# Mutations at a modelled minibinder interface with the copper resistance protein CopC

## The two chains and the site

The target is CopC, a bacterial copper resistance protein that binds copper in the periplasm. The binder is a helical minibinder.

Target sequence: MKFRIVTGIILLIACAPVKTWAHAFPDHSEPTVGSTLRESPKIVKIWFDSYLESLFSSIEVFDQNQTRIDKKDGQVNEADPTLLSVNLPRLSPGLYTVRWVVVSRDGHKTEGDFKFRIEKP

Starting binder sequence: GSSREKLIKILEENIEYLEEQAEENPEEREKYEEYIEELREFIEFLENDGGPDEELYDELMAAYFELKHSDDPIDRRVGELYKDLIIELRRNQ

Modelled complex:
Amino acid sequence: MKFRIVTGIILLIACAPVKTWAHAFPDHSEPTVGSTLRESPKIVKIWFDSYLESLFSSIEVFDQNQTRIDKKDGQVNEADPTLLSVNLPRLSPGLYTVRWVVVSRDGHKTEGDFKFRIEKP
Amino acid sequence: GSSREKLIKILEENIEYLEEQAEENPEEREKYEEYIEELREFIEFLENDGGPDEELYDELMAAYFELKHSDDPIDRRVGELYKDLIIELRRNQ
């Protein structure tokens, strides 16, 4: 049996949120997590919720055969140290996995992955 | 300690936190109790030979992104709590 997490929505006025500091984690990405695209994206961008250490942060993209296909130029953006990105060649339709490992400037390592798909023409 | 046991411990700690929030915010109690019940169901899933797999990881990641971007601040707070679960699922993989 598969469990699915579901949200209920009640509009509420917020107090200050409790933050889990110390671990950088993705806020949003391009491509969006789990998205299906009509065209091959030229770049993967992930914006994290805290500043990253460039030296220890990495991003890689794999095809469905687990072959690395990105341009191996992953970097933390100098002007926005929450942004980790890597360039892509032209990709064939299929399922792709973005894997990331980051270290926040607080020194905490986190890692994760997400998928996107490119449609057949 | 298995990874199943660590996940259950994280869920139990989140339930305890939400129970404290329900007591401190009685006007929001029903919303917190709905989340508490969802987390208890997750524990039951894990205890009944439900195990973390890639499909569960992907579903939790998607749920985190929905909660994080919700207009409801309680949803956003629960999303932050789910972040700890997701991090544990990928610790030293």

Every structure described here is modelled, and the binding outcomes reflect predicted interface quality alone, with no experiment behind them. Whether any of these designs binds in reality is unknown.

The site combines a hydrophobic patch with charged surroundings. On the target, F25, P26 and V33 supply the greasy surface. D27 and D49 are acidic, K19 and K115 are basic, and E111 and D113 add negative charge near the last strand.

In the starting design, helices 3 and 4 of the binder make most of the contacts. Binder Y64, M61, I86 and I87 pack on target F25, while F65 covers P26 and V33. Around them, binder K68 pairs with D27, K83 with D49, D58 with K115 and R90 with D113. Binder Y57 also hydrogen-bonds to the backbone of D113. Helix 2 reaches the target's N-terminal segment, where F42 packs on I5 and F45 on F3. This design is the first running best.

## The charged edge at D113 and K115

Trial 1 combines D58L with D71E. Binder D58, on helix 3, forms a salt bridge with target K115 but also sits close to the like-charged D113. D71, in a loop, has no steady contact with the target. The D58L/D71E mutant should bind the target far less avidly than the running best, which is kept. No reliable pose is predicted for it, so its new contacts are unknown. A likely factor is that leucine has no charge with which to pair with K115, though the two mutations are not separated.

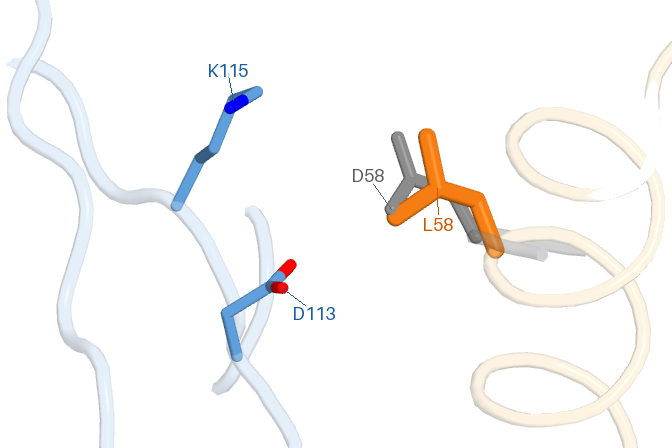
Close-up of D58L beside target residues D113 and K115, with the old side chain in gray, the new one in orange and the target in blue. The close-ups each come from a single predicted structure, whose polar contacts are dashed; the text goes by what most predictions agree on, which may be fewer bonds.

Trial 2 combines L67Y on helix 3 with P73D at the start of helix 4. Neither L67 nor P73 steadily touches the target in the running best. Engagement of the target by the L67Y/P73D variant is predicted to wane, and the running best stands. The model gives no dependable placement for the pair. Since neither original side chain is part of the interface, the contacts offer no explanation.

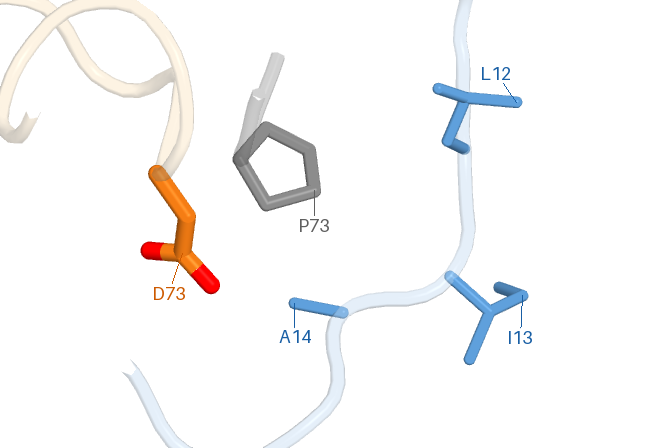
Close-up of P73D, laid onto the earlier design's pose, near target residues L12, I13 and A14.

Trial 3 combines D72M with R90H. Loop residue D72 makes no steady contact, whereas R90, on helix 4, packs on target E111 and forms a salt bridge with D113. In comparison to the running best, the binder carrying D72M and R90H shows a predicted loss of affinity for the target, and it is not carried forward. Its binding pose is too uncertain to read contacts from. Histidine is a weaker base than arginine and is often neutral, so a poorer match to E111 and D113 may contribute.

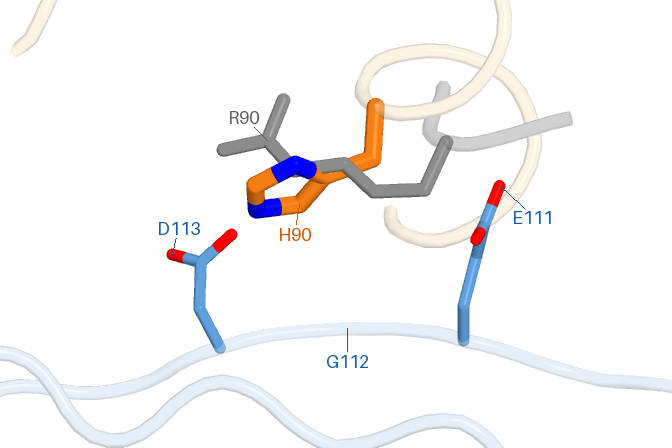
Close-up of R90H, laid onto the earlier design's pose, near target residues E111, G112 and D113.

Trial 4 makes a single change, A62Q. Binder A62 lies on helix 3 but has no steady contact with the target. The A62Q mutant should bind the target far less avidly than the running best, which remains in place. The modelled pose cannot be trusted, and the earlier contacts do not show why so small a change at this position costs so much.

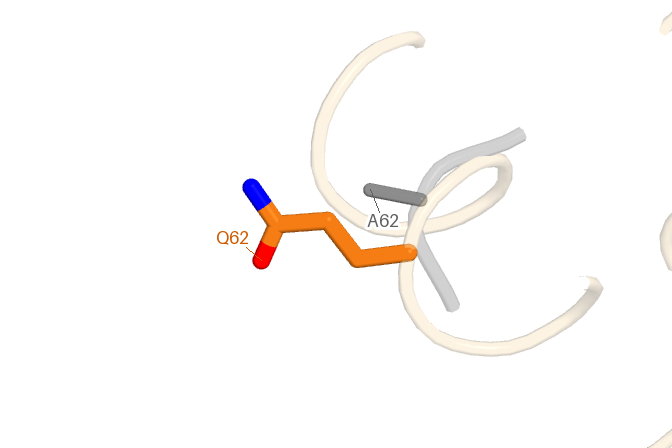
Close-up of A62Q, laid onto the earlier design's pose, with no target residue close enough to be drawn.

Trial 5 combines F45V, E54Q and D58N. Binder F45, on helix 2, packs on target F3. E54 lies close to the like-charged D113, and D58 both approaches D113 and pairs with K115. Engagement of the target by the F45V/E54Q/D58N variant is predicted to wane, so none of the three mutations is kept. Their new contacts cannot be resolved. Asparagine, like the leucine of trial 1, lacks the charge that D58 offers K115, which may be part of the cause; the smaller side chain at 45 and the neutral one at 54 could also matter.

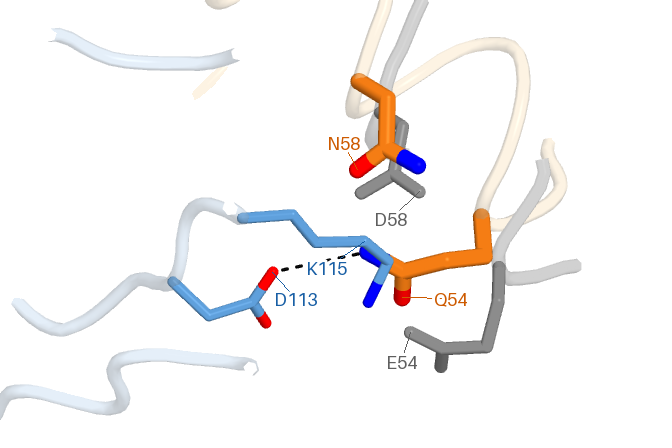
Close-up of D58N and E54Q near target residues D113 and K115.

## The hydrophobic patch at F25 and its acidic neighbours

Trial 6 combines Y64K with Y82W. Binder Y64, on helix 3, packs on target F25 and hydrogen-bonds to the backbone of P26. Y82, on helix 4, has no steady contact. In comparison to the running best, the binder carrying Y64K and Y82W shows a large predicted loss of affinity for the target, and the running best is retained. There is no reliable pose to examine. Lysine cannot supply the aromatic surface that tyrosine lays against F25, a plausible reason for the loss, although Y82W may share in it.

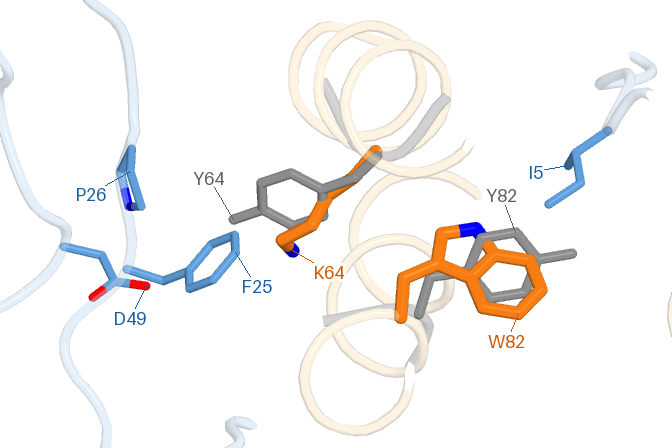
Close-up of Y64K and Y82W, laid onto the earlier design's pose, near target residues I5, F25, P26 and D49.

Trial 7 combines F65I with K68R, both on helix 3. Binder F65 packs on target P26 and V33, and K68 packs on D27 while forming a salt bridge with it. The F65I/K68R mutant should bind the target more avidly than the running best, and it takes over that role. The pose shifts. I65 now packs on V33 alone, and R68 keeps both the packing and the salt bridge at D27. Elsewhere, binder E54 gains a salt bridge with K115 and M61 reaches V33. A smaller hydrophobic side chain at 65 may allow this new arrangement, but the two mutations cannot be credited separately.

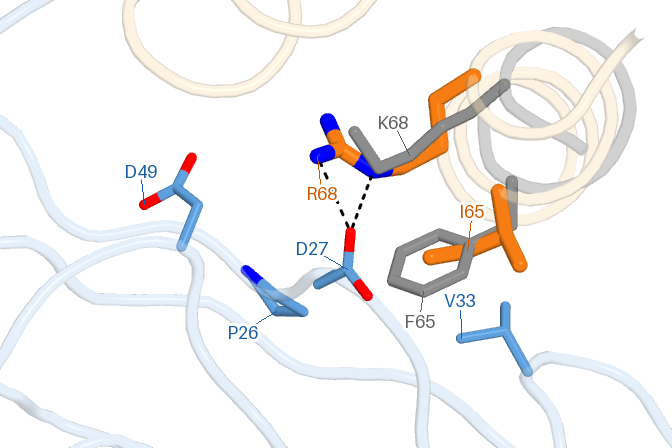
Close-up of F65I and K68R, with the old binder laid onto the new pose, near target residues P26, D27, V33 and D49.

Trial 8 combines K83R with I86M on helix 4. In the running best, binder K83 packs on target F25 and pairs with D49, while I86 packs on F25. Engagement of the target by the K83R/I86M variant is predicted to intensify, and both mutations are carried forward. The pose shifts again. R83 packs on W21 and F25 and hydrogen-bonds to the backbone of H23, but its salt bridge with D49 is no longer seen. M86 stays on F25. The wider reach of arginine may help, with the share due to methionine left open.

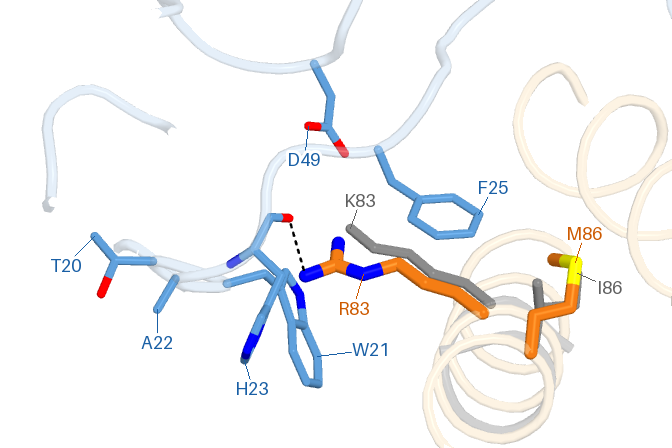
Close-up of K83R and I86M near target residues T20, W21, A22, H23, F25 and D49.

Trial 9 combines N14M, M61V and R68G. Binder N14, on helix 1, makes no steady contact. M61 packs on target F25 and V33, and R68 packs on D27 and forms a salt bridge with it. In comparison to the running best, the binder carrying N14M, M61V and R68G shows a large predicted loss of affinity for the target, and all three mutations are dropped. No trustworthy pose results. Glycine has no side chain to meet the charge of D27, a likely contributor among three changes that are not tested apart.

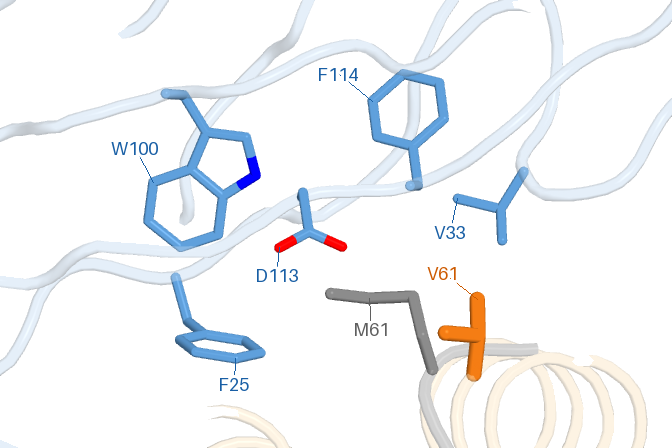
Close-up of M61V, laid onto the earlier design's pose, near target residues F25, V33, W100, D113 and F114.

Trial 10 returns to position 64 with Y64R alone. Binder Y64 still packs on target F25 and hydrogen-bonds to the backbone of P26. The Y64R mutant should bind the target far less avidly than the running best, which is unchanged. Its pose is unresolved. As with lysine in trial 6, the new side chain is charged and not aromatic, so it probably makes a poor substitute against F25. Here no second mutation clouds the result.

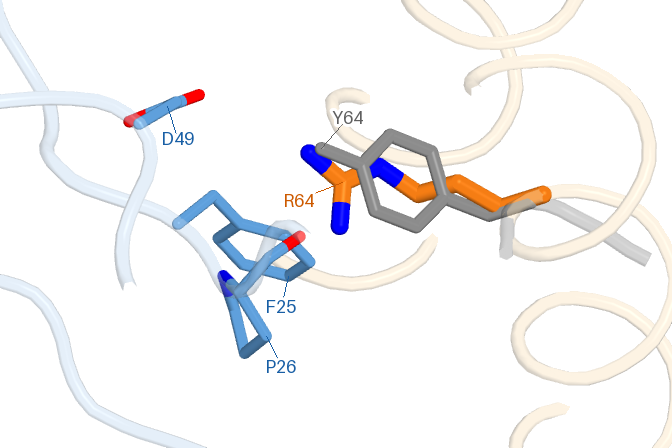
Close-up of Y64R, laid onto the earlier design's pose, near target residues F25, P26 and D49.

## Helix 4 and the loop at V33

Trial 11 combines R77F with E80F on helix 4. Binder R77 has no steady contact, and E80 packs on target W21. Engagement of the target by the R77F/E80F variant is predicted to wane sharply, and the running best is kept. The new phenylalanines have no dependable placement. Both mutations replace a charged side chain with a hydrophobic one, which may suit a partly exposed surface poorly, but the contacts do not settle the matter.

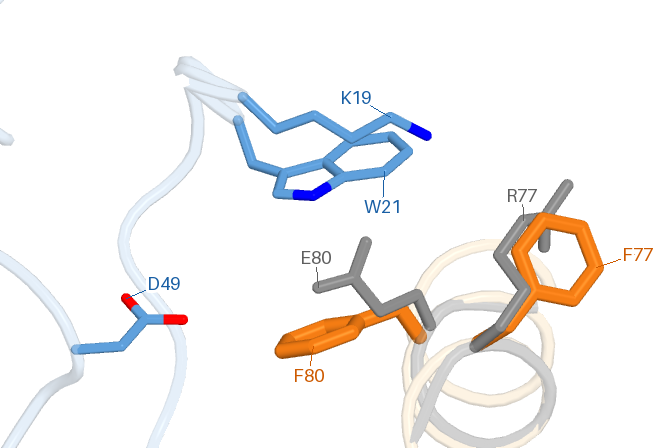
Close-up of E80F and R77F, laid onto the earlier design's pose, near target residues K19, W21 and D49.

Trial 12 makes A62Q again, now in a binder that carries I65, R68, R83 and M86. Binder A62 makes only marginal contact with target V33. In comparison to the running best, the binder carrying A62Q shows a predicted gain in affinity for the target, and Q62 is carried forward. The pose shifts, and Q62 grazes both V33 and G34. The longer side chain may add a little contact at this loop. The opposite result in trial 4 suggests that the value of glutamine here depends on the surrounding sequence and pose.

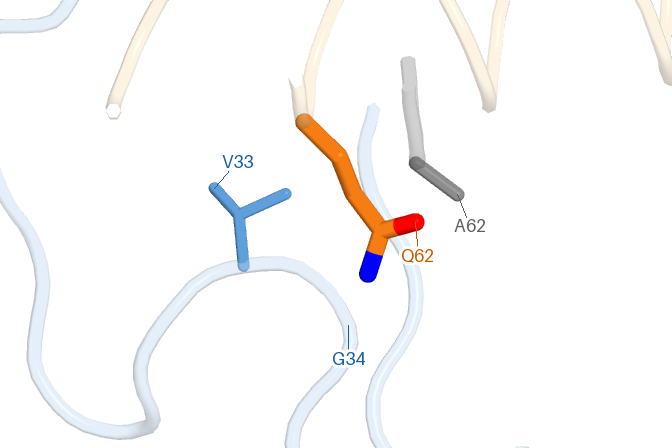
Close-up of A62Q near target residues V33 and G34.

Trial 13 combines K31L with I65F. Binder K31, on helix 2, has no steady contact, and I65 packs on target V33. The K31L/I65F mutant should bind the target far less avidly than the running best, so I65 and K31 both stay. This time the pose is clear, though shifted. F65 packs on P26, H28 and V33, L31 touches nothing steadily, and R83 pairs with D49, while binder H69 loses its packing on D27. The contacts do not explain so large a loss; on their face, several have been gained.

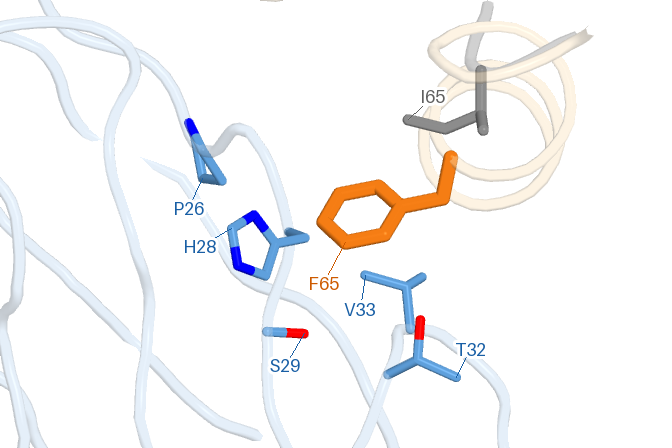
Close-up of I65F, with the old binder laid onto the new pose, near target residues P26, H28, S29, T32 and V33.

Trial 14 combines F42M on helix 2 with L60P on helix 3. Neither F42 nor L60 steadily touches the target in the running best. Engagement of the target by the F42M/L60P variant is predicted to wane sharply, and neither mutation is kept. No reliable pose emerges. Proline commonly disrupts helices, so L60P may disturb the helix that carries much of the interface.

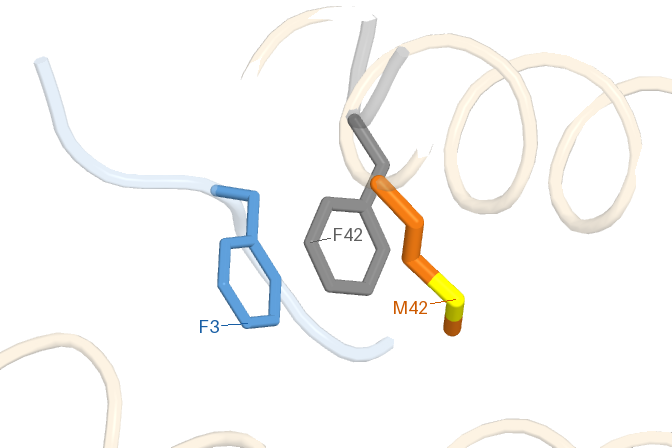
Close-up of F42M, laid onto the earlier design's pose, near target residue F3.

Trial 15 makes the single change I87F. Binder I87, on helix 4, packs on target F25 and T110. In comparison to the running best, the binder carrying I87F shows a large predicted loss of affinity for the target, and I87 is retained. The model does not settle on a pose. Phenylalanine is also hydrophobic but bulkier, so size, more than polarity, is the likelier problem.

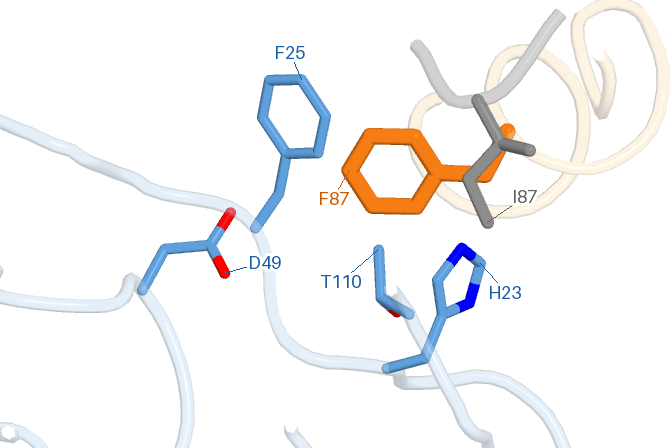
Close-up of I87F near target residues H23, F25, D49 and T110.

## The polar rim at D27, D49 and K19

Trial 16 combines R68K with R83Q. Binder R68 packs on target D27 and forms salt bridges with D27 and D49. R83 packs on H23 and F25 and hydrogen-bonds to the backbone of H23. The R68K/R83Q mutant should bind the target more avidly than the running best, and it replaces it. In the shifted pose, K68 packs on D27 and pairs with D49, while Q83 packs on F25 only. These listed contacts are sparser than before, so they do not account for the gain.

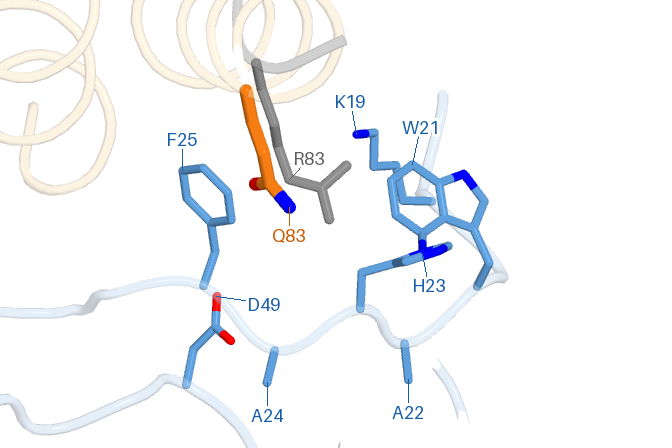
Close-up of R83Q near target residues K19, W21, A22, H23, A24, F25 and D49.

Trial 17 combines E30M with H69Y. Binder E30, on helix 2, makes no steady contact, whereas H69, on helix 3, hydrogen-bonds to the backbone of target D27. Engagement of the target by the E30M/H69Y variant is predicted to wane sharply, and the running best is unchanged. Its contacts cannot be read with confidence. Tyrosine is larger than histidine and may not fit the same place beside D27, though E30M is not ruled out as a cause.

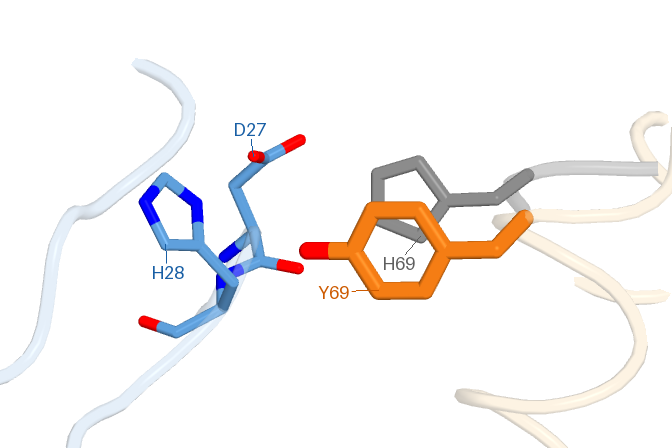
Close-up of H69Y, laid onto the earlier design's pose, near target residues D27 and H28.

Trial 18 makes Q83R alone. Binder Q83 packs on target F25. In comparison to the running best, the binder carrying Q83R shows a predicted loss of affinity for the target, and Q83 remains. R83 also packs on F25 but gains no other contact of its own. The pose shifts: K68 gains a salt bridge with D27, while Q62 loses V33 and I87 loses T110. That lost hydrophobic contact may outweigh the added charge pairing.

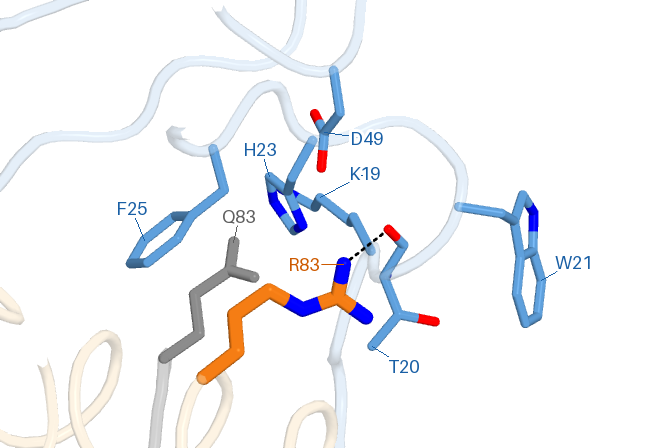
Close-up of Q83R near target residues K19, T20, W21, H23, F25 and D49.

Trial 19 combines Q83R with L60W and L67Y. In the running best, binder L60 packs on target I5, L67 on T7 and Q83 on F25. The L60W/L67Y/Q83R mutant should bind the target more avidly than the running best, and all three mutations are adopted. W60 and Y67 have no steady contact in the shifted pose. R83, however, packs on F25, pairs with D49 and hydrogen-bonds to the backbone of H23, despite lying near the like-charged K19. K68 exchanges its salt bridge with D49 for one with D27, E54 packs on K115, and R90 packs on E111. The fuller role of R83 may explain part of the gain, but trial 18 shows that Q83R alone does not deliver it.

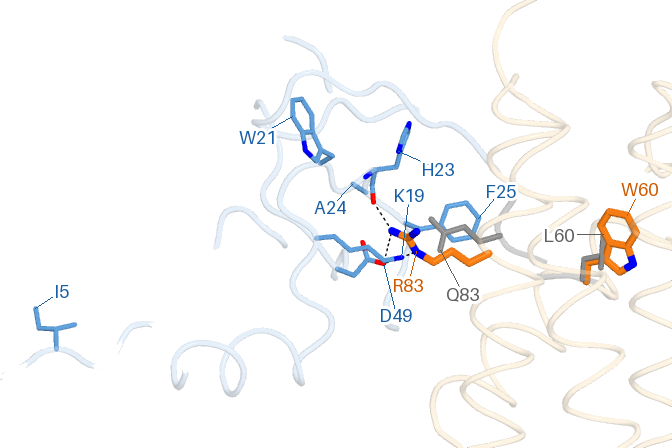
Close-up of Q83R and L60W near target residues I5, K19, W21, H23, A24, F25 and D49.

## The complete interface

The design from trial 19 is the overall best, with a large predicted improvement over the start. It differs from the starting design by L60W, A62Q, F65I, L67Y, K83R and I86M; position 68 is lysine once more.

Final binder sequence: GSSREKLIKILEENIEYLEEQAEENPEEREKYEEYIEELREFIEFLENDGGPDEELYDEWMQAYIEYKHSDDPIDRRVGELYRDLMIELRRNQ

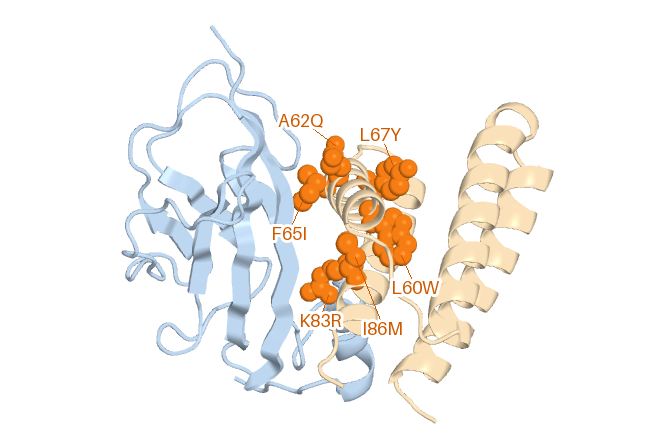
The whole final complex, with the target in pale blue, the binder in pale orange and the side chains that differ from the start as orange spheres.

## What this target wants from a binder

The predictions favor a hydrophobic centre on target F25, built by binder Y64, M61, M86 and I87. Position 64 calls for an aromatic side chain: arginine fails there alone, and lysine fails alongside Y82W. Position 87 favors isoleucine over the bulkier phenylalanine. At 65, isoleucine against V33 looks preferable to phenylalanine, although both trials there include a second mutation.

Charge should be matched around this centre. A basic residue at 68 suits D27 and D49, and both lysine and arginine appear in improved designs. Acidic D58 suits K115, and basic R90 suits D113 and E111; the losses on replacing them fit this view but come from combined mutations. H69 is also best left in place beside D27, with the same caution.

Other positions depend on context. Q62 is unfavorable in the starting design and favorable later. Arginine at 83 is favored when it engages F25, D49 and the backbone of H23 together, but not when it merely packs on F25. W60 and Y67 belong to the best design without steadily touching the target, so their contribution is unexplained.

The predictions advise against placing a charge at 64, enlarging 87, or removing the charged side chains that face opposite charges on the target. They also counsel caution with proline inside helix 3. Above all, a new contact is not proof of a better interface: trial 13 gains several and still fares far worse.